# Design review: a helical minibinder against a DUF2513 protein

Target, a DUF2513 domain-containing protein from Eubacteriales: MERDAKQTVLLAIYTEYQKDIPDMENAIKAANLGLEKNVFKVALDKLENEGLINGVEFRRGGNTAIPLTALTTYIKITPIGIRYVEDKLNIDGASTGEQKVKGLLSRFTEWGWEQLKDVAARTLAEMAKN

Starting binder, 74 residues: NLIDILIDQIQRFIRFLAFFRDIPGVERLLRILRRMLRVLRNEPPDEARRRFRELFREFERARRRALRRARRDQ

The two are predicted to dock like this:
Amino acid sequence: MERDAKQTVLLAIYTEYQKDIPDMENAIKAANLGLEKNVFKVALDKLENEGLINGVEFRRGGNTAIPLTALTTYIKITPIGIRYVEDKLNIDGASTGEQKVKGLLSRFTEWGWEQLKDVAARTLAEMAKN
Amino acid sequence: NLIDILIDQIQRFIRFLAFFRDIPGVERLLRILRRMLRVLRNEPPDEARRRFRELFREFERARRRALRRARRDQ
Repeated sequence: MERDAKQTVLLAIYTEYQKDIPDMENAIKAANLGLEKNVFKVALDKLENEGLINGVEFRRGGNTAIPLTALTTYIKITPIGIRYVEDKLNIDGASTGEQKVKGLLSRFTEWGWEQLKDVAARTLAEMAKN
Repeated sequence: NLIDILIDQIQRFIRFLAFFRDIPGVERLLRILRRMLRVLRNEPPDEARRRFRELFREFERARRRALRRARRDQ
């Protein structure tokens, strides 16, 4: 799960891209995605190199492969990146952006709720035993 | 162990819901989940159990409301 940094970042960019007015600068941040800063920057670098996104602005130092900064303001997902996400998640490409986002919200909320119910029930029972 | 697993699941839920923070009702869901984390980390077991159960019910109601709003497309 934590080794899916590229997938996490790509999904976040995809979801933001579907909105009428995307705000990549405020949405695509390491903290928002639960990623360490260097892992996040390397994930962006890899995604761009693989042609799944474009528009990342990197600043690099002389003796490091890890970028010093990564500006996300102008990031766009590419057609290849869109196809990759939609194929992986079985999303109907003919749907509107709004339909895609609402569908993703419903799927993630329902899945997360079912996971939470199961763990919460066991945890509450254990807490009752002291 | 179970509390740590629960905390981890809540954190994962927060990360996914953050993708949708602009959709009506989602920010309330995030606030409830964050309160769950604070309770589980900071309260004695008896108080944490009681308060978490209350938050759990609150989340369920807020979840249903948010999904109904999203479906209406209004």

The site lay mainly along the target's helical stretch from Val101 to Ala128, with a neighbouring patch around target Leu11, Thr15 and Lys19. Binder helices 1 and 3 supplied most contacts, covering hydrophobic target residues such as Leu105, Trp113 and Leu116. All structures and binding outcomes here were computed predictions, and none was measured experimentally.

Each trial mutated the parent sequence, meaning the best binder up to that point. Mutated residues always belong to the binder, and residues numbered above 74 always belong to the target.

## Trial 1

The mutations were tyrosine in place of Phe13 (helix 1) and leucine in place of Ala66 (helix 3). Phe13 lay against target Thr109, Gly112, Trp113 and Leu116, while Ala66 had no steady contact. The predicted hold on the target was tighter, and both mutations were carried forward.

Tyr13 kept that packing and added hydrogen bonds to the backbone of Thr109 and Trp113. Leu66 reached target Leu105. The new hydroxyl, the larger hydrophobic surface or both could have helped.

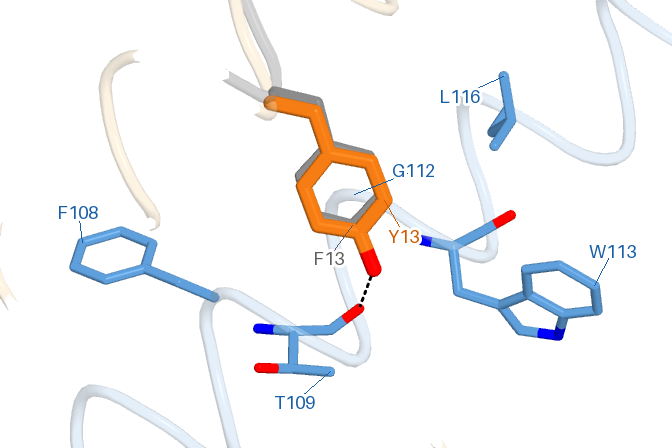
Tyrosine (orange) in place of Phe13 (gray), with target Thr109, Gly112, Trp113 and Leu116 (blue). Each close-up shows one of several predicted models, with close polar atoms joined by dashes; the description keeps to bonds found in a majority of the models.

## Trial 2

This trial put glutamine in place of Asp22, a loop residue salt-bridged to target Lys19, and leucine in place of Arg53, which grazed target Leu124 from helix 3. The prediction was a worse binder.

Gln22 hydrogen-bonded to Lys19, and Leu53 stayed marginal. Trading a charge pair for a neutral bond was the likelier cost.

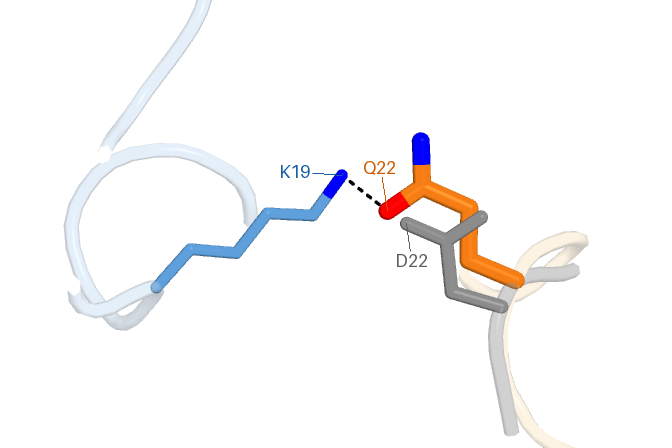
Glutamine in place of Asp22, with target Lys19.

## Trial 3

Leucine went in place of Ile5 (helix 1), which touched target Val119, and tryptophan in place of Phe59 (helix 3), which touched target Trp113. The pair was predicted to be strongly affinity-reducing.

Both kept their partners, but binder Tyr13 lost its packing and hydrogen bond with Trp113. The bulkier ring may have disturbed that shared surface.

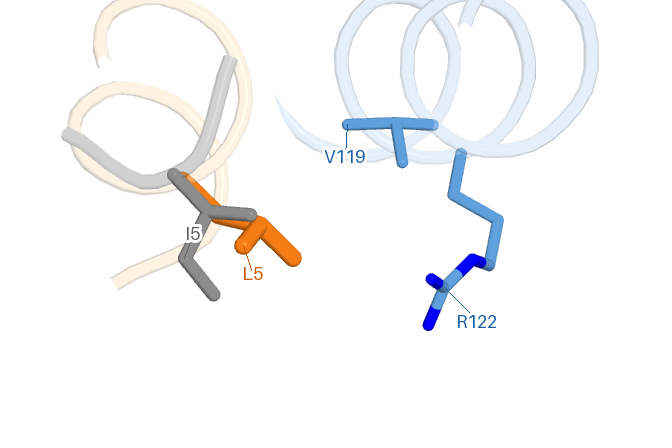
Leucine in place of Ile5, with target Val119 and Arg122.

## Trial 4

The mutations were glycine in place of Arg15 (helix 1), which rested on target Leu33 and Gly34, and valine in place of Ala70 (helix 3), which skimmed target Ser106. The modelled complex was about as stable as before, and the parent sequence stayed.

Gly15 made no steady contact, while Val70 reached target Lys102 and binder Arg71 bonded to target Ser106 and Glu110. Gains and losses may have cancelled.

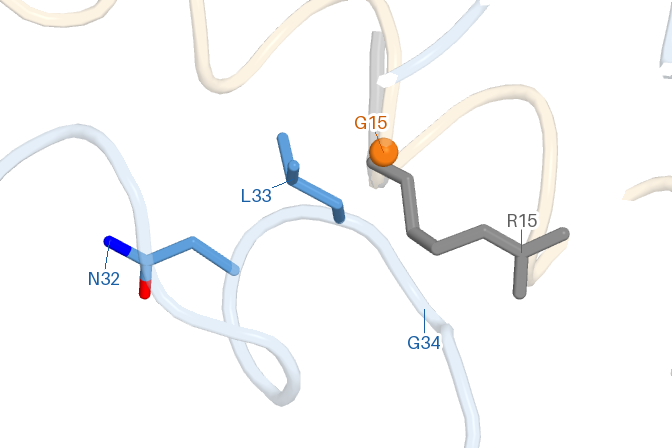
Glycine in place of Arg15, with target Asn32, Leu33 and Gly34.

## Trial 5

This trial evaluated arginine in place of Tyr13, which bonded to the target backbone at Thr109 and Trp113, and glutamine in place of Asp73 (helix 3), salt-bridged to target Lys102. The design was predicted to bind far more weakly than the parent sequence.

Arg13 bonded to the Gly112 backbone but packed only against Leu116, and Gln73 hydrogen-bonded to Lys102. Losing the ring's broad contact probably mattered most.

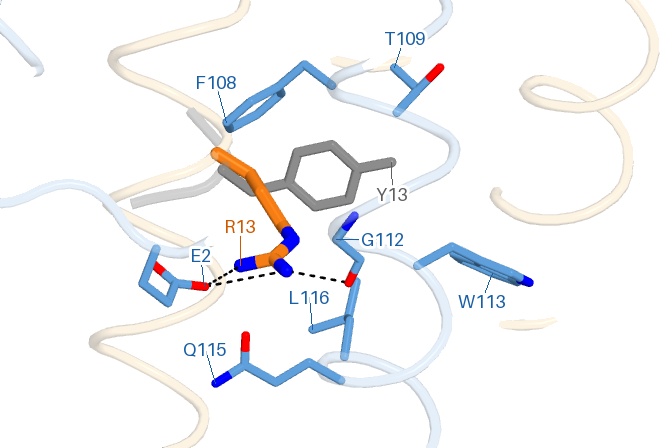
Arginine in place of Tyr13, with target Thr109, Gly112, Trp113 and Leu116.

## Trial 6

Serine went in place of Phe19 (helix 1), which covered target Leu11, Ala12 and Leu33, and leucine in place of Phe56 (helix 3), which covered target Trp113, Leu116, Lys117 and Ala120. Together they hardly altered predicted binding and were not kept.

Ser19 retained only Ala12, and Leu56 only Trp113 and Ala120. New contacts from binder Ala18 and Arg21 to target Leu33 and Asn32 may have compensated.

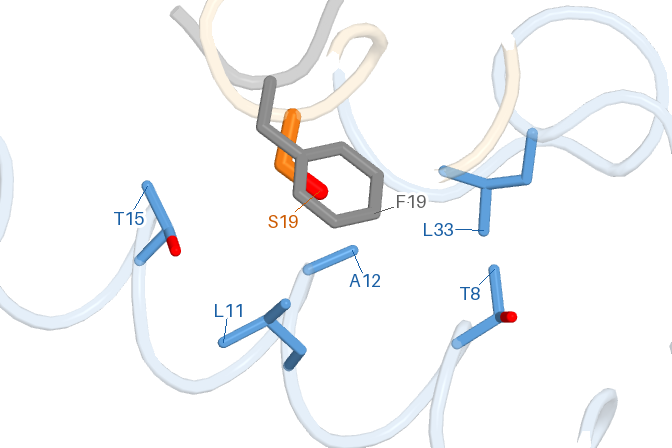
Serine in place of Phe19, with target Leu11, Ala12 and Leu33.

## Trial 7

The mutations were leucine in place of Ile3 (helix 1), which brushed target Thr123, and histidine in place of Leu66, which sat on target Leu105. The computed hold on the target was looser.

Leu3 settled against Thr123, and His66 still met Leu105. A polar ring was plausibly a poorer partner for that hydrophobic side chain.

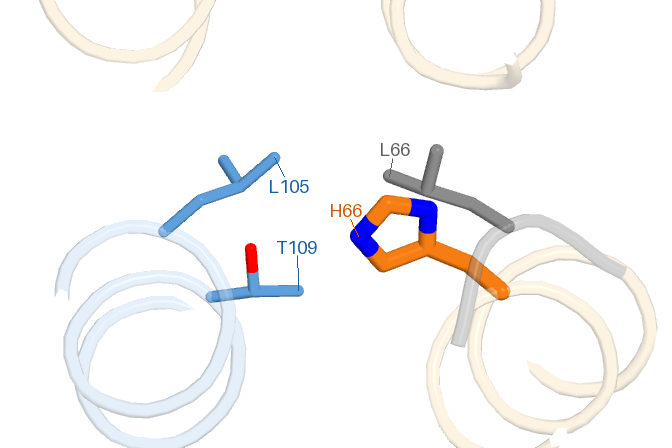
Histidine in place of Leu66, with target Leu105 and Thr109.

## Trial 8

This trial put phenylalanine in place of both Leu6 and Tyr13 in helix 1. Leu6 contacted target Val119, Ala120 and Thr123, and Tyr13 bonded to the target backbone. The prediction was a much worse binder.

Phe13 kept its packing but, lacking a hydroxyl, lost the hydrogen bonds. Phe6 additionally reached target Leu116, while binder Phe52 lost Ala120 and Phe56 lost Leu116 and Lys117. Missing bonds and crowding could both have contributed.

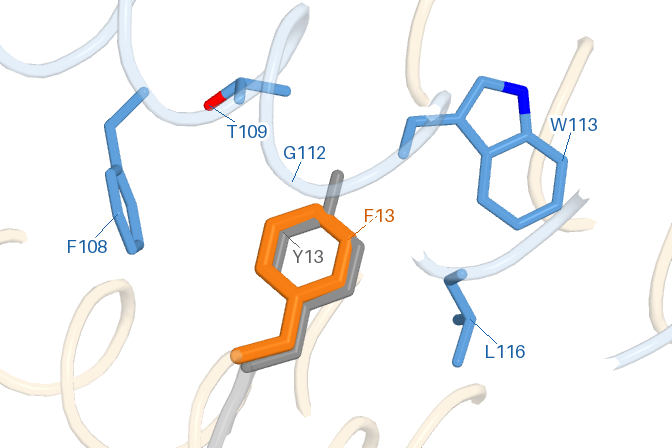
Phenylalanine in place of Tyr13, with target Thr109, Gly112, Trp113 and Leu116.

## Trial 9

Arginine went in place of Leu17 (helix 1), which lightly touched target Leu105 and Thr109, and isoleucine in place of binder Leu33 (helix 2), which grazed target Leu116. The pair was computed to be affinity-reducing.

Arg17 met Thr109 and bonded to the backbone of target Phe108, while Ile33 had no steady contact. Placing a charge beside hydrophobic surface may have cost more than the bond returned.

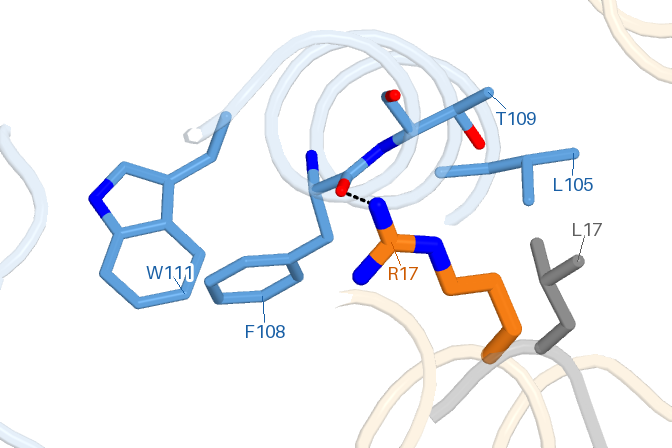
Arginine in place of Leu17, with target Leu105, Phe108 and Thr109.

## Trial 10

The mutations were tyrosine in place of Phe20 (helix 1) and glutamine in place of Ala48 (helix 3). Phe20 nestled among target Thr15, Val101, Leu104, Leu105 and Phe108, and Ala48 skimmed target Met127. The modelled complex was greatly destabilized.

Tyr20 lost Thr15 and Phe108, binder Asp22 lost its salt bridge, and Gln48 stayed marginal. This largely nonpolar pocket probably accommodated a hydroxyl poorly.

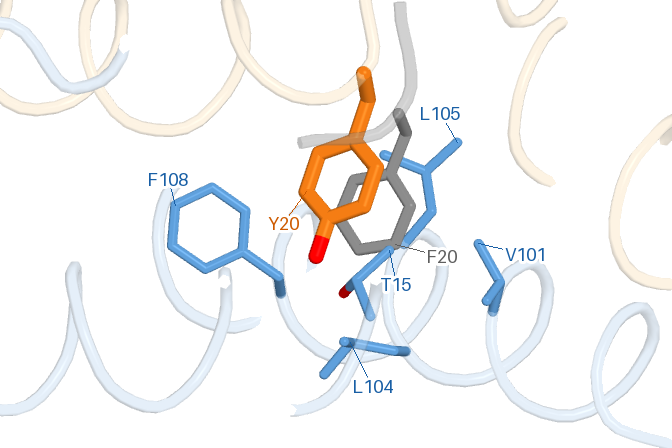
Tyrosine in place of Phe20, with target Thr15, Val101, Leu104, Leu105 and Phe108.

## Trial 11

This trial evaluated glutamine in place of Asp22, the partner of target Lys19, with valine in place of Arg63 (helix 3), which lay along target Thr109 and Trp113. The design was expected to bind more weakly than the parent sequence.

Gln22 scarcely reached Lys19, while Val63 kept both contacts. The lost salt bridge was again a suspect, as was valine's low helix propensity.

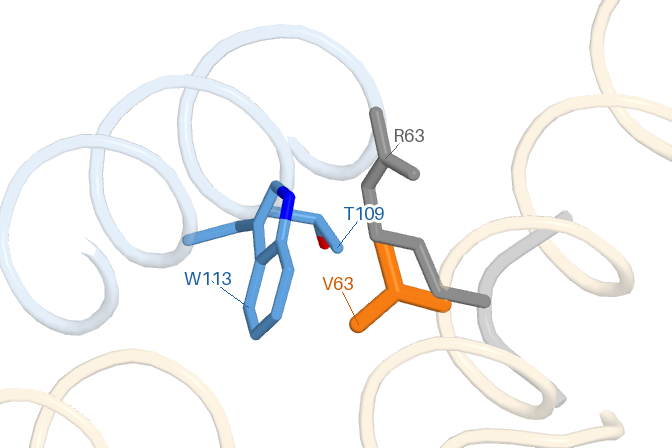
Valine in place of Arg63, with target Thr109 and Trp113.

## Trial 12

Isoleucine went in place of Leu17, at the fringe of target Leu105 and Thr109, and glutamate in place of Asp73, paired with target Lys102. These mutations reduced predicted binding.

Ile17 remained peripheral. Glu73 kept the salt bridge but came close to target Glu98, so repulsion between like charges may have contributed.

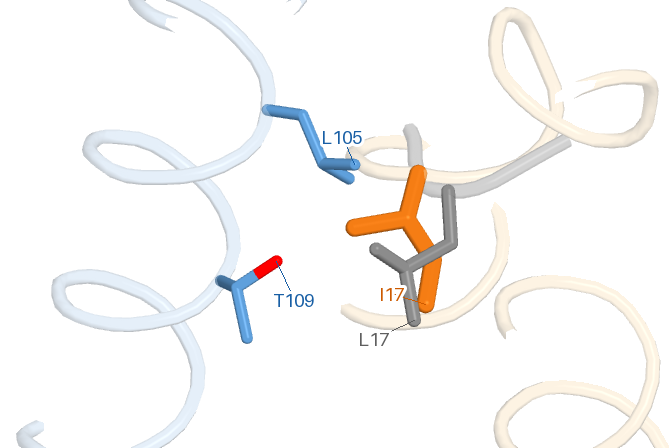
Isoleucine in place of Leu17, with target Leu105 and Thr109.

## Trial 13

The mutations were isoleucine in place of Gln9 (helix 1), which brushed target Gln115, and alanine in place of Leu67 (helix 3), which covered target Ser106 and Thr109. The predicted hold was about the same, and neither was kept.

Ile9 packed against target Gln115, Leu116 and Val119. Ala67 lost contact, as did binder Leu66 with Leu105, and the Asp73 salt bridge disappeared. Gains on helix 1 apparently offset losses on helix 3.

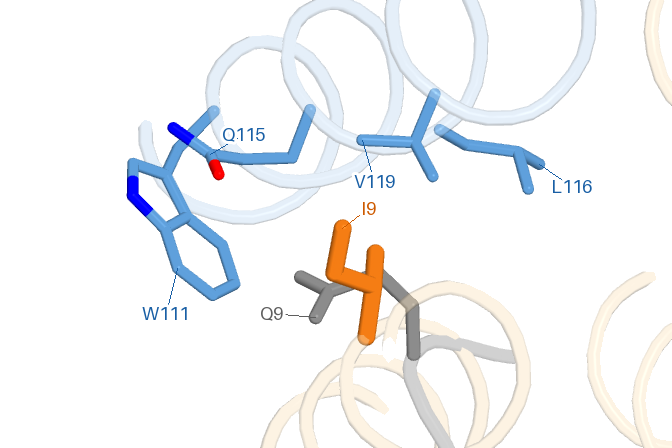
Isoleucine in place of Gln9, with target Gln115, Leu116 and Val119.

## Trial 14

This trial put leucine in place of Phe52 and tyrosine in place of Phe56, both in helix 3. Phe52 touched target Ala120 and Leu124, and Phe56 touched Trp113, Leu116, Lys117 and Ala120. The prediction was essentially no change in binding, so the parent sequence stayed.

Leu52 kept Leu124, Tyr56 kept Trp113 and Lys117, and binder Ile3 gained target Met127. This patch seemed to tolerate some lost packing.

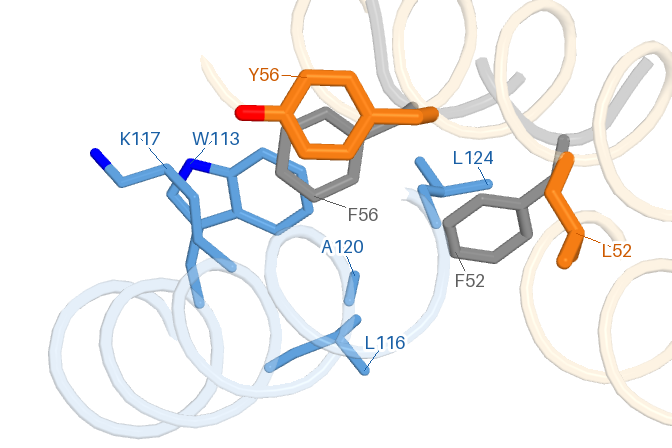
Tyrosine in place of Phe56 and leucine in place of Phe52, with target Trp113, Lys117, Ala120 and Leu124.

## Trial 15

Methionine went in place of both Phe52, on target Ala120 and Leu124, and Arg63, on target Thr109 and Trp113. The pair was predicted to be affinity-reducing.

Met52 kept only Leu124, Met63 kept both partners, and binder Phe56 lost Lys117. Since trial 14 had tolerated similar trimming at position 52, removing the charge at 63 was the likelier cause, though the contacts did not show why.

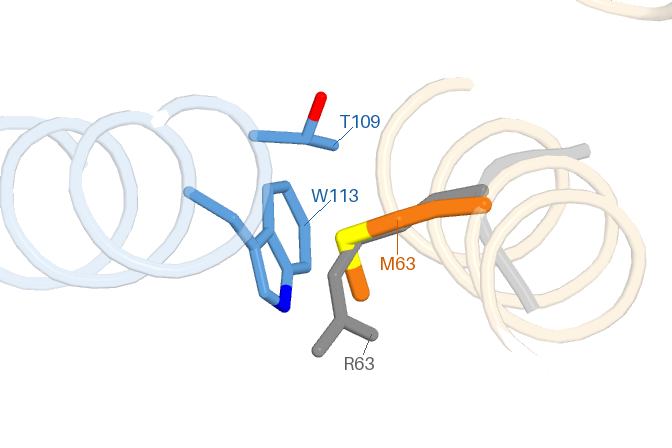
Methionine in place of Arg63, with target Thr109 and Trp113.

## Trial 16

The mutations were valine in place of Pro45 (helix 3), which grazed target Met127, and glutamine in place of Asp73, salt-bridged to target Lys102. The complex's computed stability was about unchanged, and neither was kept.

Val45 packed against Met127, while Gln73 touched and hydrogen-bonded to Lys102. This tolerance suggested that Arg13 had caused most of the loss in trial 5.

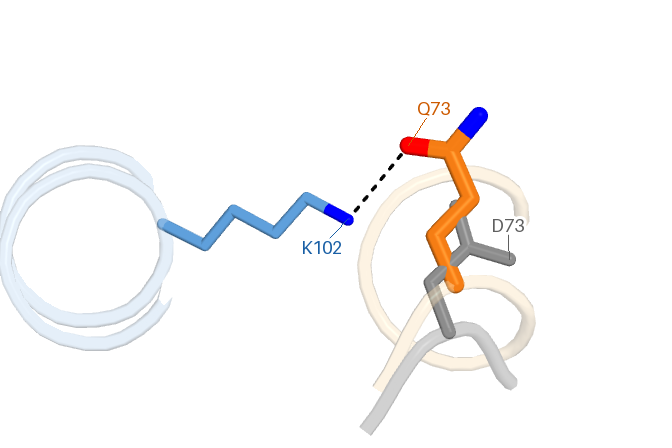
Glutamine in place of Asp73, with target Lys102.

## Trial 17

This trial evaluated arginine in place of Ile10 (helix 1), which sat on target Leu116, and glutamine in place of Leu67, on target Ser106 and Thr109. The design was predicted to bind more weakly than the parent sequence.

Both new residues made only glancing contact. Binder Phe56 also lost Leu116, and Leu2 lost Thr123. A charge probably suited the hydrophobic surface at Leu116 poorly.

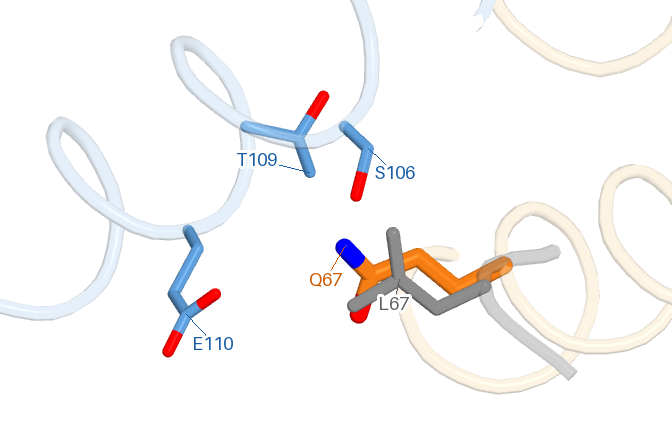
Glutamine in place of Leu67, with target Ser106, Thr109 and Glu110.

## Trial 18

Methionine went in place of Leu2 (helix 1), which touched target Arg122, Thr123 and Glu126, and isoleucine in place of Phe19, on target Leu11, Ala12 and Leu33. Together they boosted predicted binding, and both were carried forward.

Met2 kept the same contacts, while Ile19 exchanged target Leu33 for Thr15. Binder Arg12 reached target Trp111, and binder Arg15 left target Gly34 for Thr8 and a salt bridge with Asp4. The smaller residue at 19 may have let helix 1 settle differently, although neither mutation was tested alone.

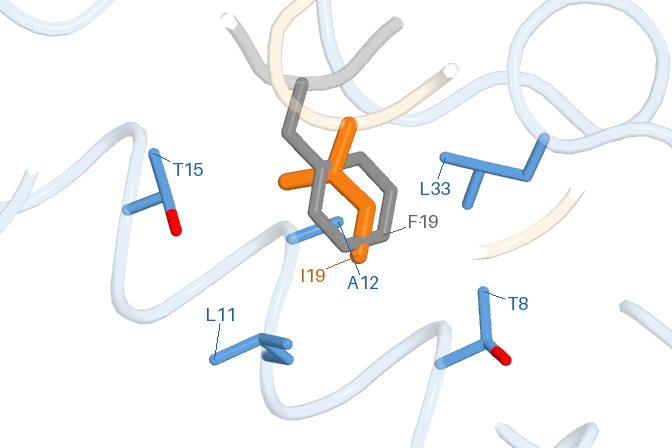
Isoleucine in place of Phe19, with target Leu11, Ala12, Thr15 and Leu33.

## Trial 19

The mutations were glutamine in place of Glu58 (helix 3), which had no steady contact, and lysine in place of Arg63, which touched target Thr109 and Trp113 and, in this parent sequence, paired with Glu110. The predicted hold was neither clearly tighter nor looser, and the parent sequence stayed.

Gln58 remained off the interface. Lys63 preserved the packing and salt bridge, suggesting that either long, positive side chain could serve.

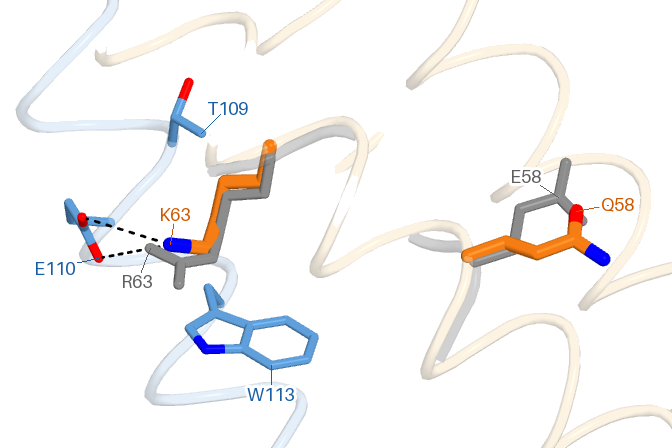
Lysine in place of Arg63 and glutamine in place of Glu58, with target Thr109, Glu110 and Trp113.

## The best design

The best design came from trial 18 and carried Met2, Tyr13, Ile19 and Leu66. It was predicted to bind far better than the starting binder, with a confidently modelled interface.

Final sequence: NMIDILIDQIQRYIRFLAIFRDIPGVERLLRILRRMLRVLRNEPPDEARRRFRELFREFERARRRLLRRARRDQ

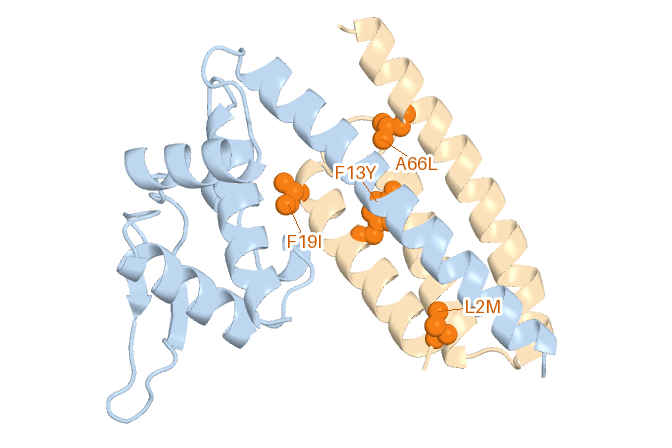
The whole final complex, with the target pale blue, the binder pale orange and side chains that differ from the start as orange spheres.

## What this target wants from a binder

Because mutations came in pairs, preferences at single positions remain inferences. The predictions favored two different aromatic anchors on helix 1: tyrosine at 13, packing against target Thr109 and Trp113 while bonding to their backbone, and phenylalanine at 20, filling the nonpolar pocket around target Leu104 and Phe108.

Around these, they favored aliphatic residues at binder positions 6, 10 and 66, covering target Val119, Leu116 and Leu105 respectively, and isoleucine at 19 together with methionine at 2. Phenylalanines 52, 56 and 59 extended the packing along helix 3, with some latitude at 52 and 56. The favored charges were aspartate at 22, facing target Lys19, and arginine or lysine at 63, near target Glu110. Position 73 accepted aspartate or glutamine beside target Lys102.

The predictions argued against removing the ring or hydroxyl at 13, adding a hydroxyl at 20, enlarging 6 or 59, placing polar or charged groups at 10, 17 or 66, neutralizing 22 or 63, and extending the acid at 73 toward target Glu98.